The target is an RNA polymerase sigma-24 subunit of the ECF subfamily from Actinomycetes, or possibly one domain of it. The site is a mostly helical surface where aromatic side chains and alanines lie among charged residues. The binder is an 89-residue minibinder. All structures and binding outcomes here are computational predictions, and none comes from an assay.

Target sequence: MRVPGVEQERKEFADFYQRCRDNCLRAVLAATGDRALAEDLVAEAFARAWASWRKVSRHPAPAAWVVRTALNVRVSWWRRRRREIALDGHDLPRLDDDVRDVDQAMLAAIRRLPKRQREVIVLRVWLDLDTNTVADELGISPRTVAVHLSRATAALRAQFVPVTS

Starting binder sequence: MSKKEVILKIFKLIDKIRDFGDEVLNLAFELADKIEDYIDGEISVEEAKEAFEKVKNAVNKHGDKVSDEAKKLLKDIEEYIKKAEEEEQ

The predicted pose of the binder on its target:
């Protein structure tokens, strides 16, 4: 007879997955620009969260853990590929029909941000995390988070002046 | 196929069947748990197979809503279990 606590932990993880998967996917999609890649990275990040659920469930921002884990897996893939082959735009070409109008332009603009600005805006906007939580997650100061957010917001606003007839 | 690979395939399956309802998803999470327990030597391959059959049956009730990718993932996981049964000797 197995321990009843295992079933409770499984139910807690399932609830977490259902609550957070869509927001995590949108955050990773915003950072990667490739839906198929984002889906794969998110699935791997949730598999890793499941394997470490006792630790992740006590994390102040479990969804941030998932998003950052997904992006760290992506960094490993990029590092390996850069060493072997020049990567030219493979992240960008397949984004047209799934995202339209302002959403597509916004995602492209986010991808053009410097890495830290992109990470900060994704965690702050898509996961609605406060400055201190983002700072802890990224290993930078809250002041630096505020600067990156200000710069990312300014860059995005410069590109998305409301259209008038 | 390694332990990491089969668990990842289960989570890719979970992503493809997430709209089929909480019961189906809970069975898939139970499958991941049972596969890990089997690999760690805590349960028999028969118990892992039982957990897989529950997922397979529950997913197949959704008929043509089951994507080709989900069907391939089920097949891959099934092949893992069949090989594990054969290696039991």
């Amino acid at each position: 007879m197995r321990v009843p606590g295992v079933e409770q932990e499984r139910k807690e993880f399932a609830d977490f997955y259902q609550r957070c998967r869509d927001n995590c996917l949108r955050a990773v999609l915003a950072a990667t620009g490739d839906r198929a890649l984002a889906e794969d990275l998110v699935a791997e990040a949730f598999a890793r969260a499941w394997a470490s659920w006792r630790k992740v469930s006590r994390h102040p921002a479990p969804a941030a853990w998932v998003v950052r884990t997904a992006l760290n897996v992506r960094v490993s893939w990029w590092r390996r590929r850069r060493r072997e082959i020049a990567l030219d735009g493979h992240d960008l070409p397949r984004l047209d029909d799934d995202v339209r109008d302002v959403d597509q332009a916004m995602l492209a603009a986010i991808r053009r941000l410097p890495k830290r600005q992109r990470e900060v805006i994704v965690l702050r906007v898509w996961l609605d995390l406060d400055t201190n939580t983002v700072a802890d997650e990224l290993g930078i100061s809250p002041r630096t988070v505020a600067v990156h957010l200000s710069r990312a917001t300014a860059a995005l606003r410069a590109q998305f002046v409301p259209v008038t007839s | 196929m390694s332990k990491k690979e089969v668990i990842l395939k289960i989570f890719k399956l979970i992503d493809k069947i997430r709209d089929f309802g909480d019961e189906v998803l809970n069975l898939a999470f139970e499958l991941a748990d049972k596969i890990e327990d089997y690999i760690d030597g805590e349960i028999s391959v028969e118990e892992a197979k039982e957990a897989f059959e529950k997922v397979k049956n529950a997913v197949n009730k959704h008929g043509d809503k089951v994507s080709d990718e989900a069907k391939k993932l089920l097949k891959d996981i099934e092949e893992y279990i069949k090989k594990a049964e054969e290696e039991e000797q």

The starting binder meets the target with its first two helices. On helix 1, F11 rests against target F13, F46, A47 and W50, while K12, D15, K16 and R18 pair with target D40, R21, E39 and D22, respectively. On helix 2, F29 covers target R10, F13, A14 and Y17, and A32, D33 and E36 line target W50. Each round mutates the parent, the best design so far, and is judged against it. Mutations always refer to the binder.

Round 1 combines R18E on helix 1 with E36L on helix 2. Once both are made, the binder is predicted to hold the target far more loosely. In the parent, R18 lies along target R21, despite their like charges, and forms a salt bridge with target D22, while E36 leans on target W50. The variant has no reliable pose. A glutamate could repel D22, but its effect cannot be separated from the leucine's. The parent stays.

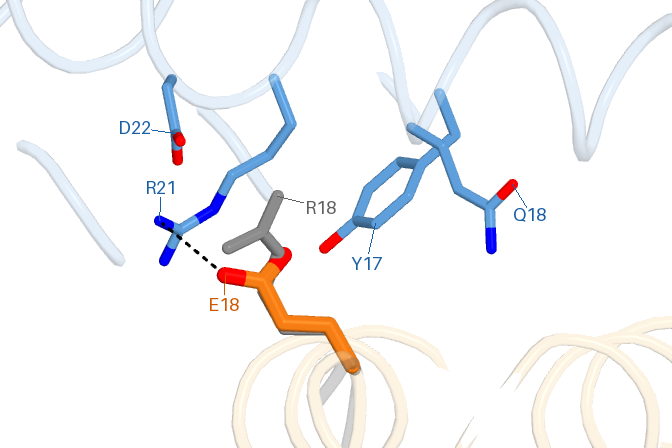
R18E near target Y17, Q18, R21 and D22, with the old side chain gray, the new one orange and target residues blue. In every panel, a dashed line is a polar contact in that particular model; the description keeps to bonds found in a majority of the models.

Round 2 makes F11Y and R18N, both on helix 1. With these in place, the binder is expected to bind much worse, and the pair is dropped. Tyrosine brings a hydroxyl to the largely nonpolar patch of target F13, F46, A47 and W50, while asparagine lacks the charge that pairs R18 with target D22. Either could be costly, and the modelled complex is too uncertain to say which.

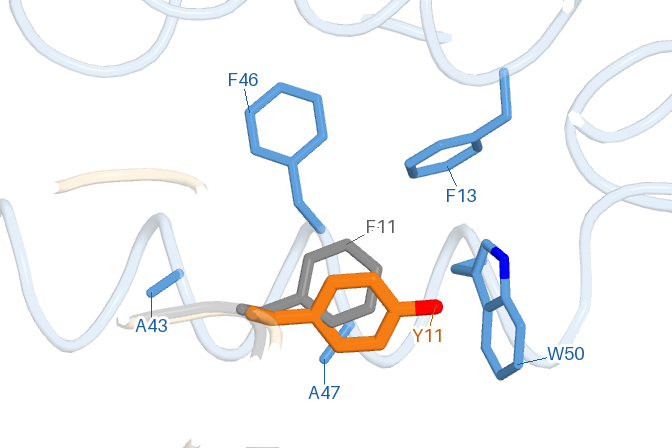
F11Y laid onto the parent's pose, among target F13, A43, F46, A47 and W50.

Round 3 tests D15F on helix 1. For this binder, the mutation hinders predicted binding and is not kept. D15 makes a hydrogen bond to target Y17 and a salt bridge with target R21, and phenylalanine can supply neither. No dependable pose emerges, but replacing a charge partner with a bulky ring is a likely cause.

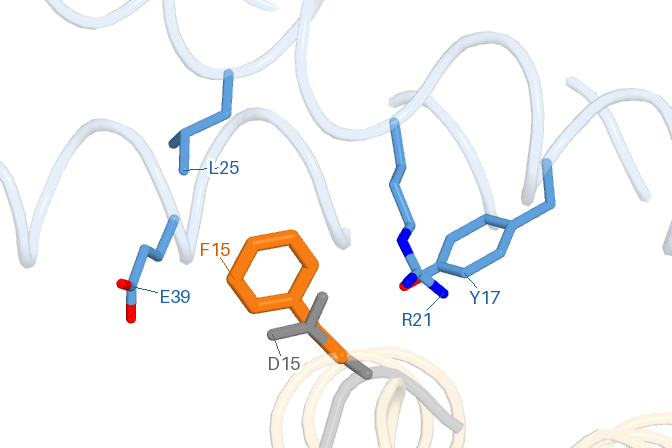
D15F with the target's Y17, R21, L25 and E39.

Round 4 pairs K12D on helix 1 with F29Y on helix 2. The computed verdict is strongly detrimental, so the parent stands. K12D puts an acid where lysine pairs with target D40, and F29Y adds a hydroxyl to the ring covering target R10, F13, A14 and Y17. Charge repulsion and a buried polar group are both possible penalties, though the variant cannot be placed with confidence.

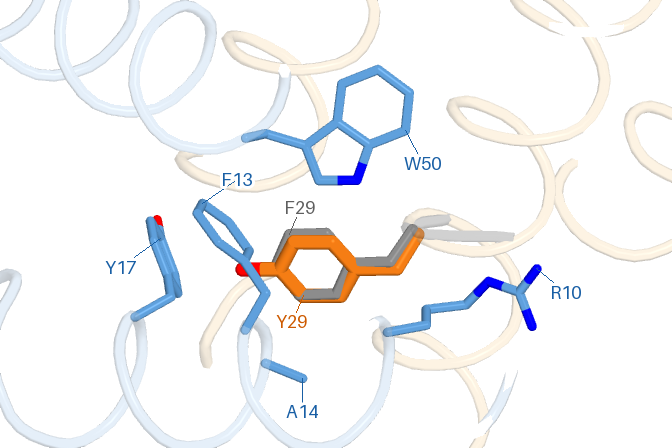
F29Y overlaid on the parent's pose, with target R10, F13, A14, Y17 and W50.

Round 5 introduces D22N on helix 2 and E69R on helix 4. Once they are made, the binder is predicted to bind more tightly, and this variant becomes the parent. Binder position 22 only grazes target Q18, before and after. R69 just reaches target D40, where E69 has no lasting contact. Elsewhere, binder E36 gains a hydrogen bond to target W50, while binder K12 loses its salt bridge with target D40 and binder E30 eases off target R10. Both mutations remove negative charge, which may suit the site's acidic residues, but neither can be credited alone.

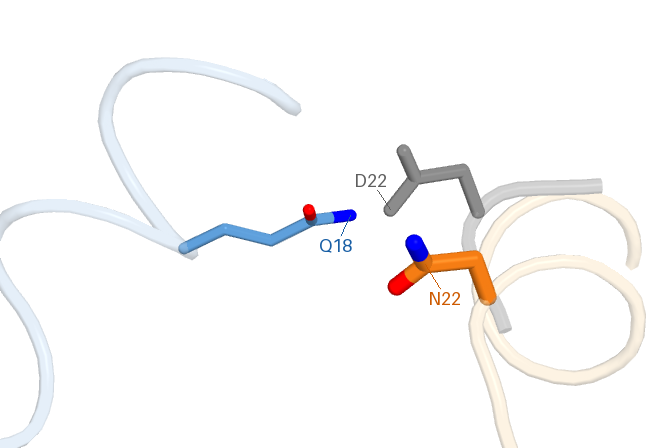
D22N beside target Q18.

Round 6 makes I7M on helix 1. With methionine in place, modelled binding improves, and the mutation is carried forward. Isoleucine only brushes target A47 and W50, whereas methionine settles against W50. The longer, flexible side chain probably closes a gap to the tryptophan ring that the branched one cannot span.

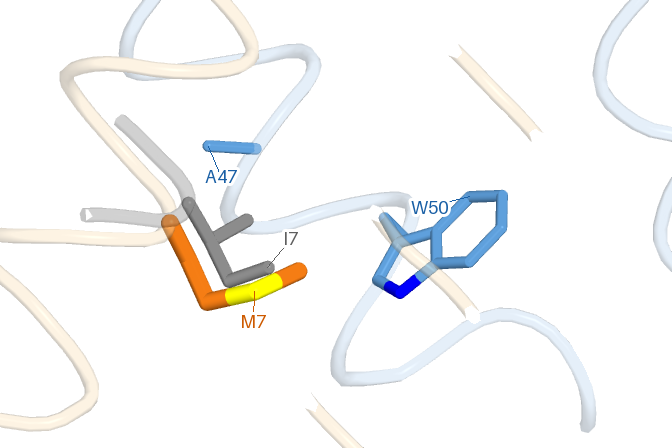
I7M next to target A47 and W50.

Round 7 combines the reversion M7I with R18E. Together they severely hinder predicted binding, and the parent is retained. I7 gives up the packing against target W50. E18 forms a salt bridge with target R21 but sits close to the like charge of target D22. Binder N22 gains a hydrogen bond to target Q18, and binder D15 loses its own to target Y17. Round 6 suggests that the reversion explains part of the loss, and repulsion from D22 may add to it.

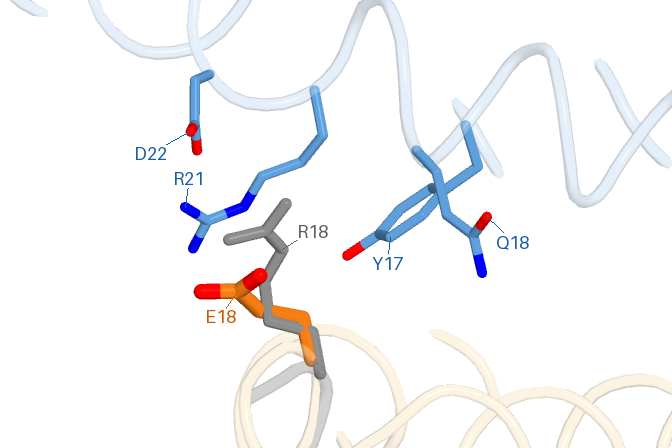
R18E with target Y17, Q18, R21 and D22.

Round 8 tries E30R on helix 2 with R69Q on helix 4. The computed effect is negligible, and the parent stays. E30 hardly meets target R10, and R30 brings a like charge near it. Q69 loses the salt bridge that R69 makes with target D40 in the current parent. Both changes look unfavorable, so the contacts do not explain the tie.

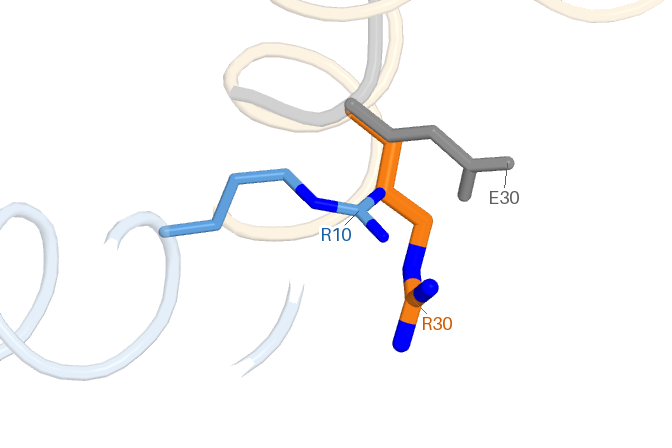
E30R beside target R10.

Round 9 tests F11Y alone. Once tyrosine is substituted, the binder is predicted to bind far more loosely, and the mutation is rejected. No trustworthy pose remains, although the only addition is a hydroxyl. The pocket formed by target F13, F46, A47 and W50 presumably lacks either room or a hydrogen-bond partner for it. This mutation would be enough to account for round 2, which leaves the effect of R18N unknown.

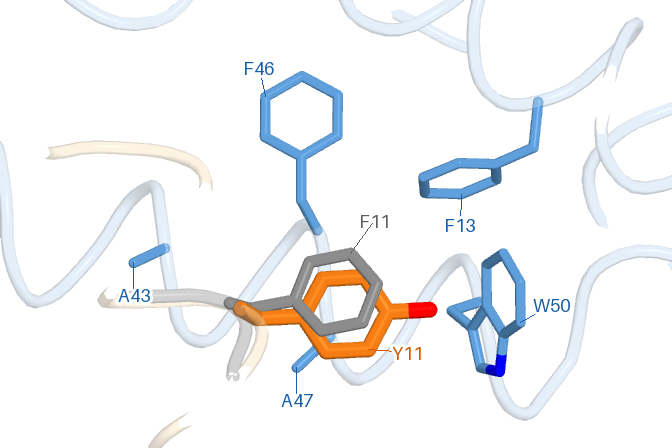
F11Y superimposed on the parent's pose, with target F13, A43, F46, A47 and W50.

Round 10 makes R18Y on helix 1 and D33Y on helix 2. With both in place, the binder is expected to bind about as well as the parent, which is kept. Y18 lies against target Y17 and R21 and hydrogen-bonds to target R21 and D22. Y33 contacts target R10 and W50 and hydrogen-bonds to the R10 backbone. These gains may offset the lost salt bridges to target D22 and R10, along with binder D15's lost hydrogen bond to target Y17. At least in combination, neither original charge appears indispensable.

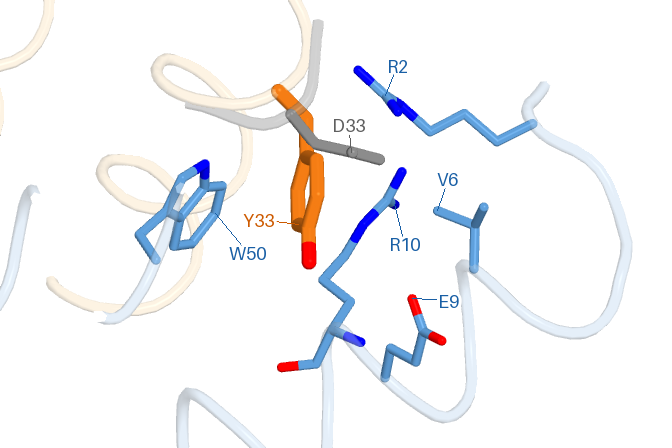
D33Y among target R2, V6, E9, R10 and W50.

Round 11 pairs L25E with E36F, both on helix 2. For this binder, the pair greatly weakens predicted binding and is discarded. E25 keeps leucine's contacts with target Y17 and Q18 and adds a hydrogen bond to Q18. F36 trades a hydrogen bond to target W50 for packing, while binder A32 and D33 lose their contact with that ring. The phenylalanine may disturb the fit around W50, or the glutamate may be costly to shield from water.

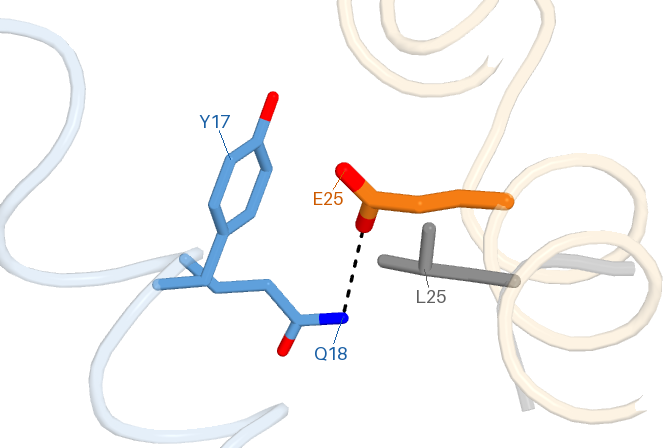
L25E against target Y17 and Q18.

Round 12 tests L25W. The prediction is strongly unfavorable, so leucine stays. Tryptophan still touches target Y17 and Q18 and extends to target A14, so the contacts alone do not explain the loss. One possibility is that the large, rigid ring keeps helix 2 from seating well.

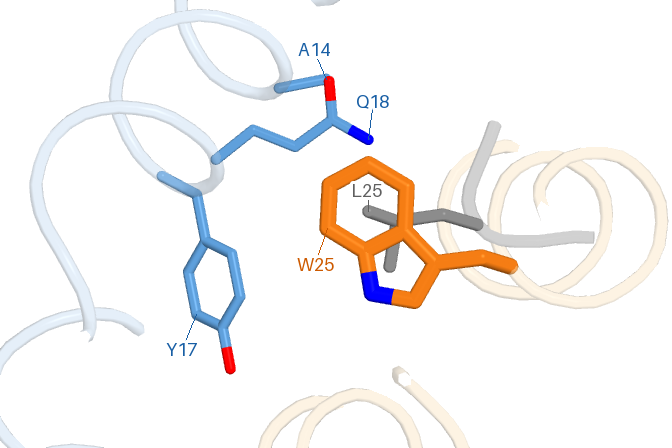
L25W with target A14, Y17 and Q18.

Round 13 makes N22E on helix 2. Once it is introduced, the binder is predicted to bind much as before, and the parent is unchanged. Both side chains merely skim target Q18. Restoring a negative charge has little effect, which suggests a tolerant position at the edge of the interface.

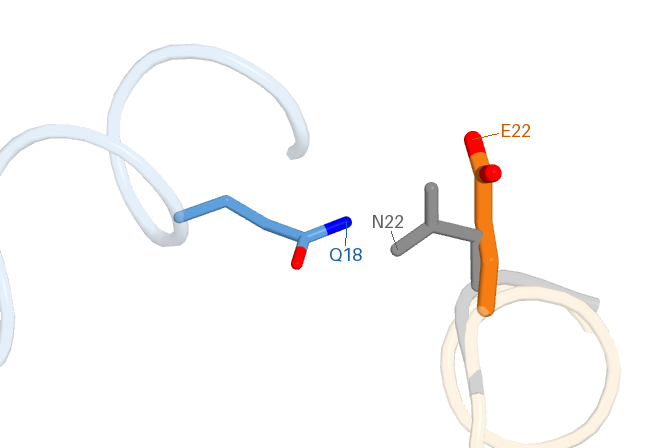
N22E beside target Q18.

Round 14 tries I14W on helix 1. With tryptophan in place, modelled binding is much worse, and isoleucine is retained. W14 keeps the contact with target Y17 and also reaches target W50. Polar contacts appear from binder K12, D15 and R18 to target D40, Y17 and Q18, respectively. However, binder F11 comes away from target F46, and binder F29 from target Y17. The added bulk seems to unseat the central phenylalanines, at a price the new contacts do not repay.

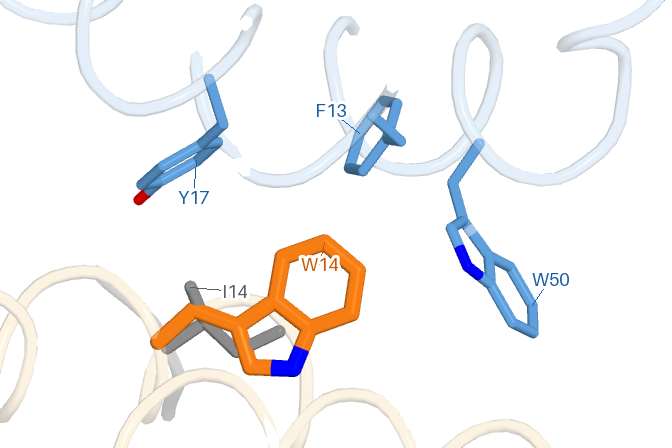
I14W among target F13, Y17 and W50.

Round 15 combines A32V and E36S on helix 2. They sharply hinder predicted binding, and neither is kept. In the parent, A32 sits against target W50 and E36 hydrogen-bonds to it. Valine may crowd the ring and serine may be too short to reach it, but without a credible pose both ideas are tentative.

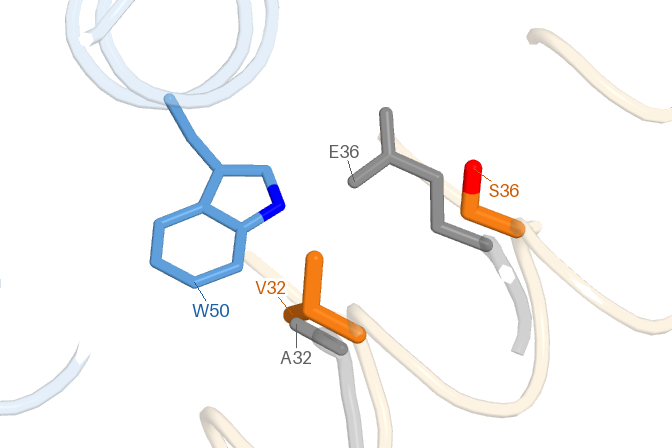
A32V and E36S around target W50.

Round 16 makes K12F on helix 1 and D33A on helix 2. The computed verdict is beneficial, and the variant becomes the parent. K12 only grazes target D40 and A43, whereas F12 lies against both. A33 gives up the salt bridge with target R10 but fits against R10 and W50, and binder D37 now pairs with R10. Binder D15 loses its hydrogen bond to target Y17. Closer packing with a replacement charge partner may explain the gain, though the share of each mutation is unknown.

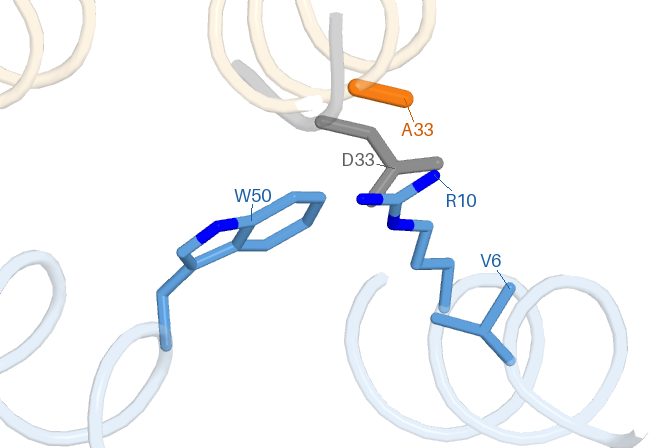
D33A with target V6, R10 and W50.

Round 17 pairs E36P on helix 2 with R69T on helix 4. Once both are made, the predicted hold on the target is far looser, so the parent stands. In that parent, E36 pairs with target R10 and both touches and hydrogen-bonds to target W50, while R69 pairs with target D40. The variant's placement is uncertain. Proline removes the carboxylate and tends to disrupt helices, and round 8 tolerates losing R69, so E36P is the likelier cause, although it is not tested alone.

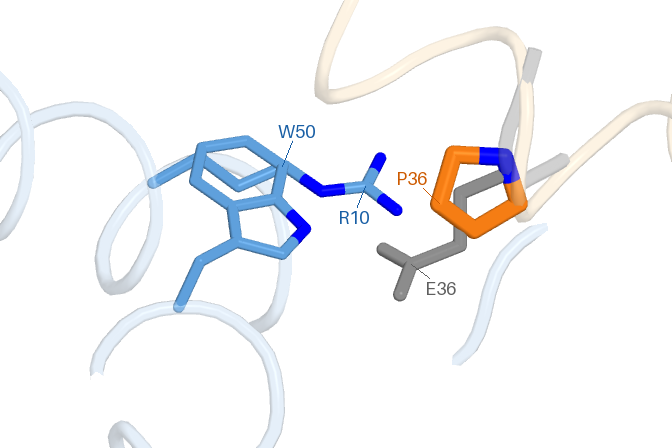
E36P laid onto the parent's pose, near target R10 and W50.

The best design overall comes from round 16 and carries I7M, K12F, D22N, D33A and E69R. It is predicted to bind far better than the starting binder, with a confidently modelled interface.

Final binder sequence: MSKKEVMLKIFFLIDKIRDFGNEVLNLAFELAAKIEDYIDGEISVEEAKEAFEKVKNAVNKHGDKVSDRAKKLLKDIEEYIKKAEEEEQ

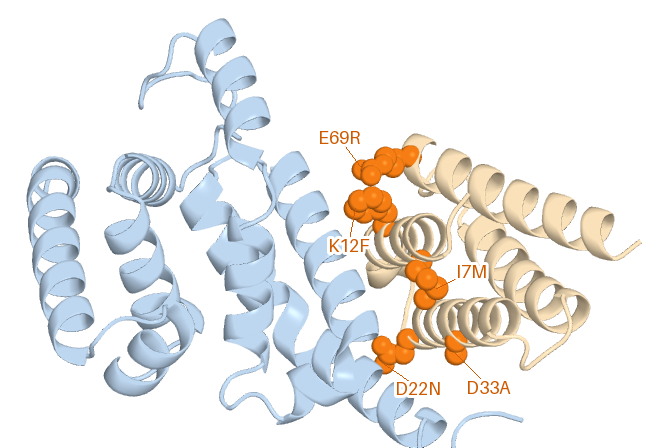
The whole final complex, with the target pale blue, the binder pale orange and side chains that differ from the start shown as orange spheres.

The predictions favor a closely fitted nonpolar center over the target's aromatic residues. Binder F11 occupies the pocket of target F13, F46, A47 and W50, where even tyrosine is poorly tolerated. Binder F29 covers target F13, A14 and Y17, with medium-sized aliphatic residues, I14 and L25, also against Y17. Target W50 is best served by methionine at binder position 7, and the favored design further surrounds it with alanines at 32 and 33 and a hydrogen-bonding glutamate at 36. Every variant that replaces E36 fares much worse in prediction, though always alongside another mutation.

Around this center, the predictions favor complementary charges: binder D15 with target R21, K16 with target E39, R18 with target D22, and E36 and D37 with target R10. D15's salt bridge probably matters more than its hydrogen bond to target Y17, which the best design lacks. Binder position 12 accommodates phenylalanine against target D40 and A43, positions 18 and 33 accept tyrosines together, and positions 22, 30 and 69 appear more forgiving. The changes to avoid are a hydroxyl at 11, tryptophan at 14 or 25 and phenylalanine at 15, and, on the weaker evidence of paired mutations, an acid at 18 or the loss of E36.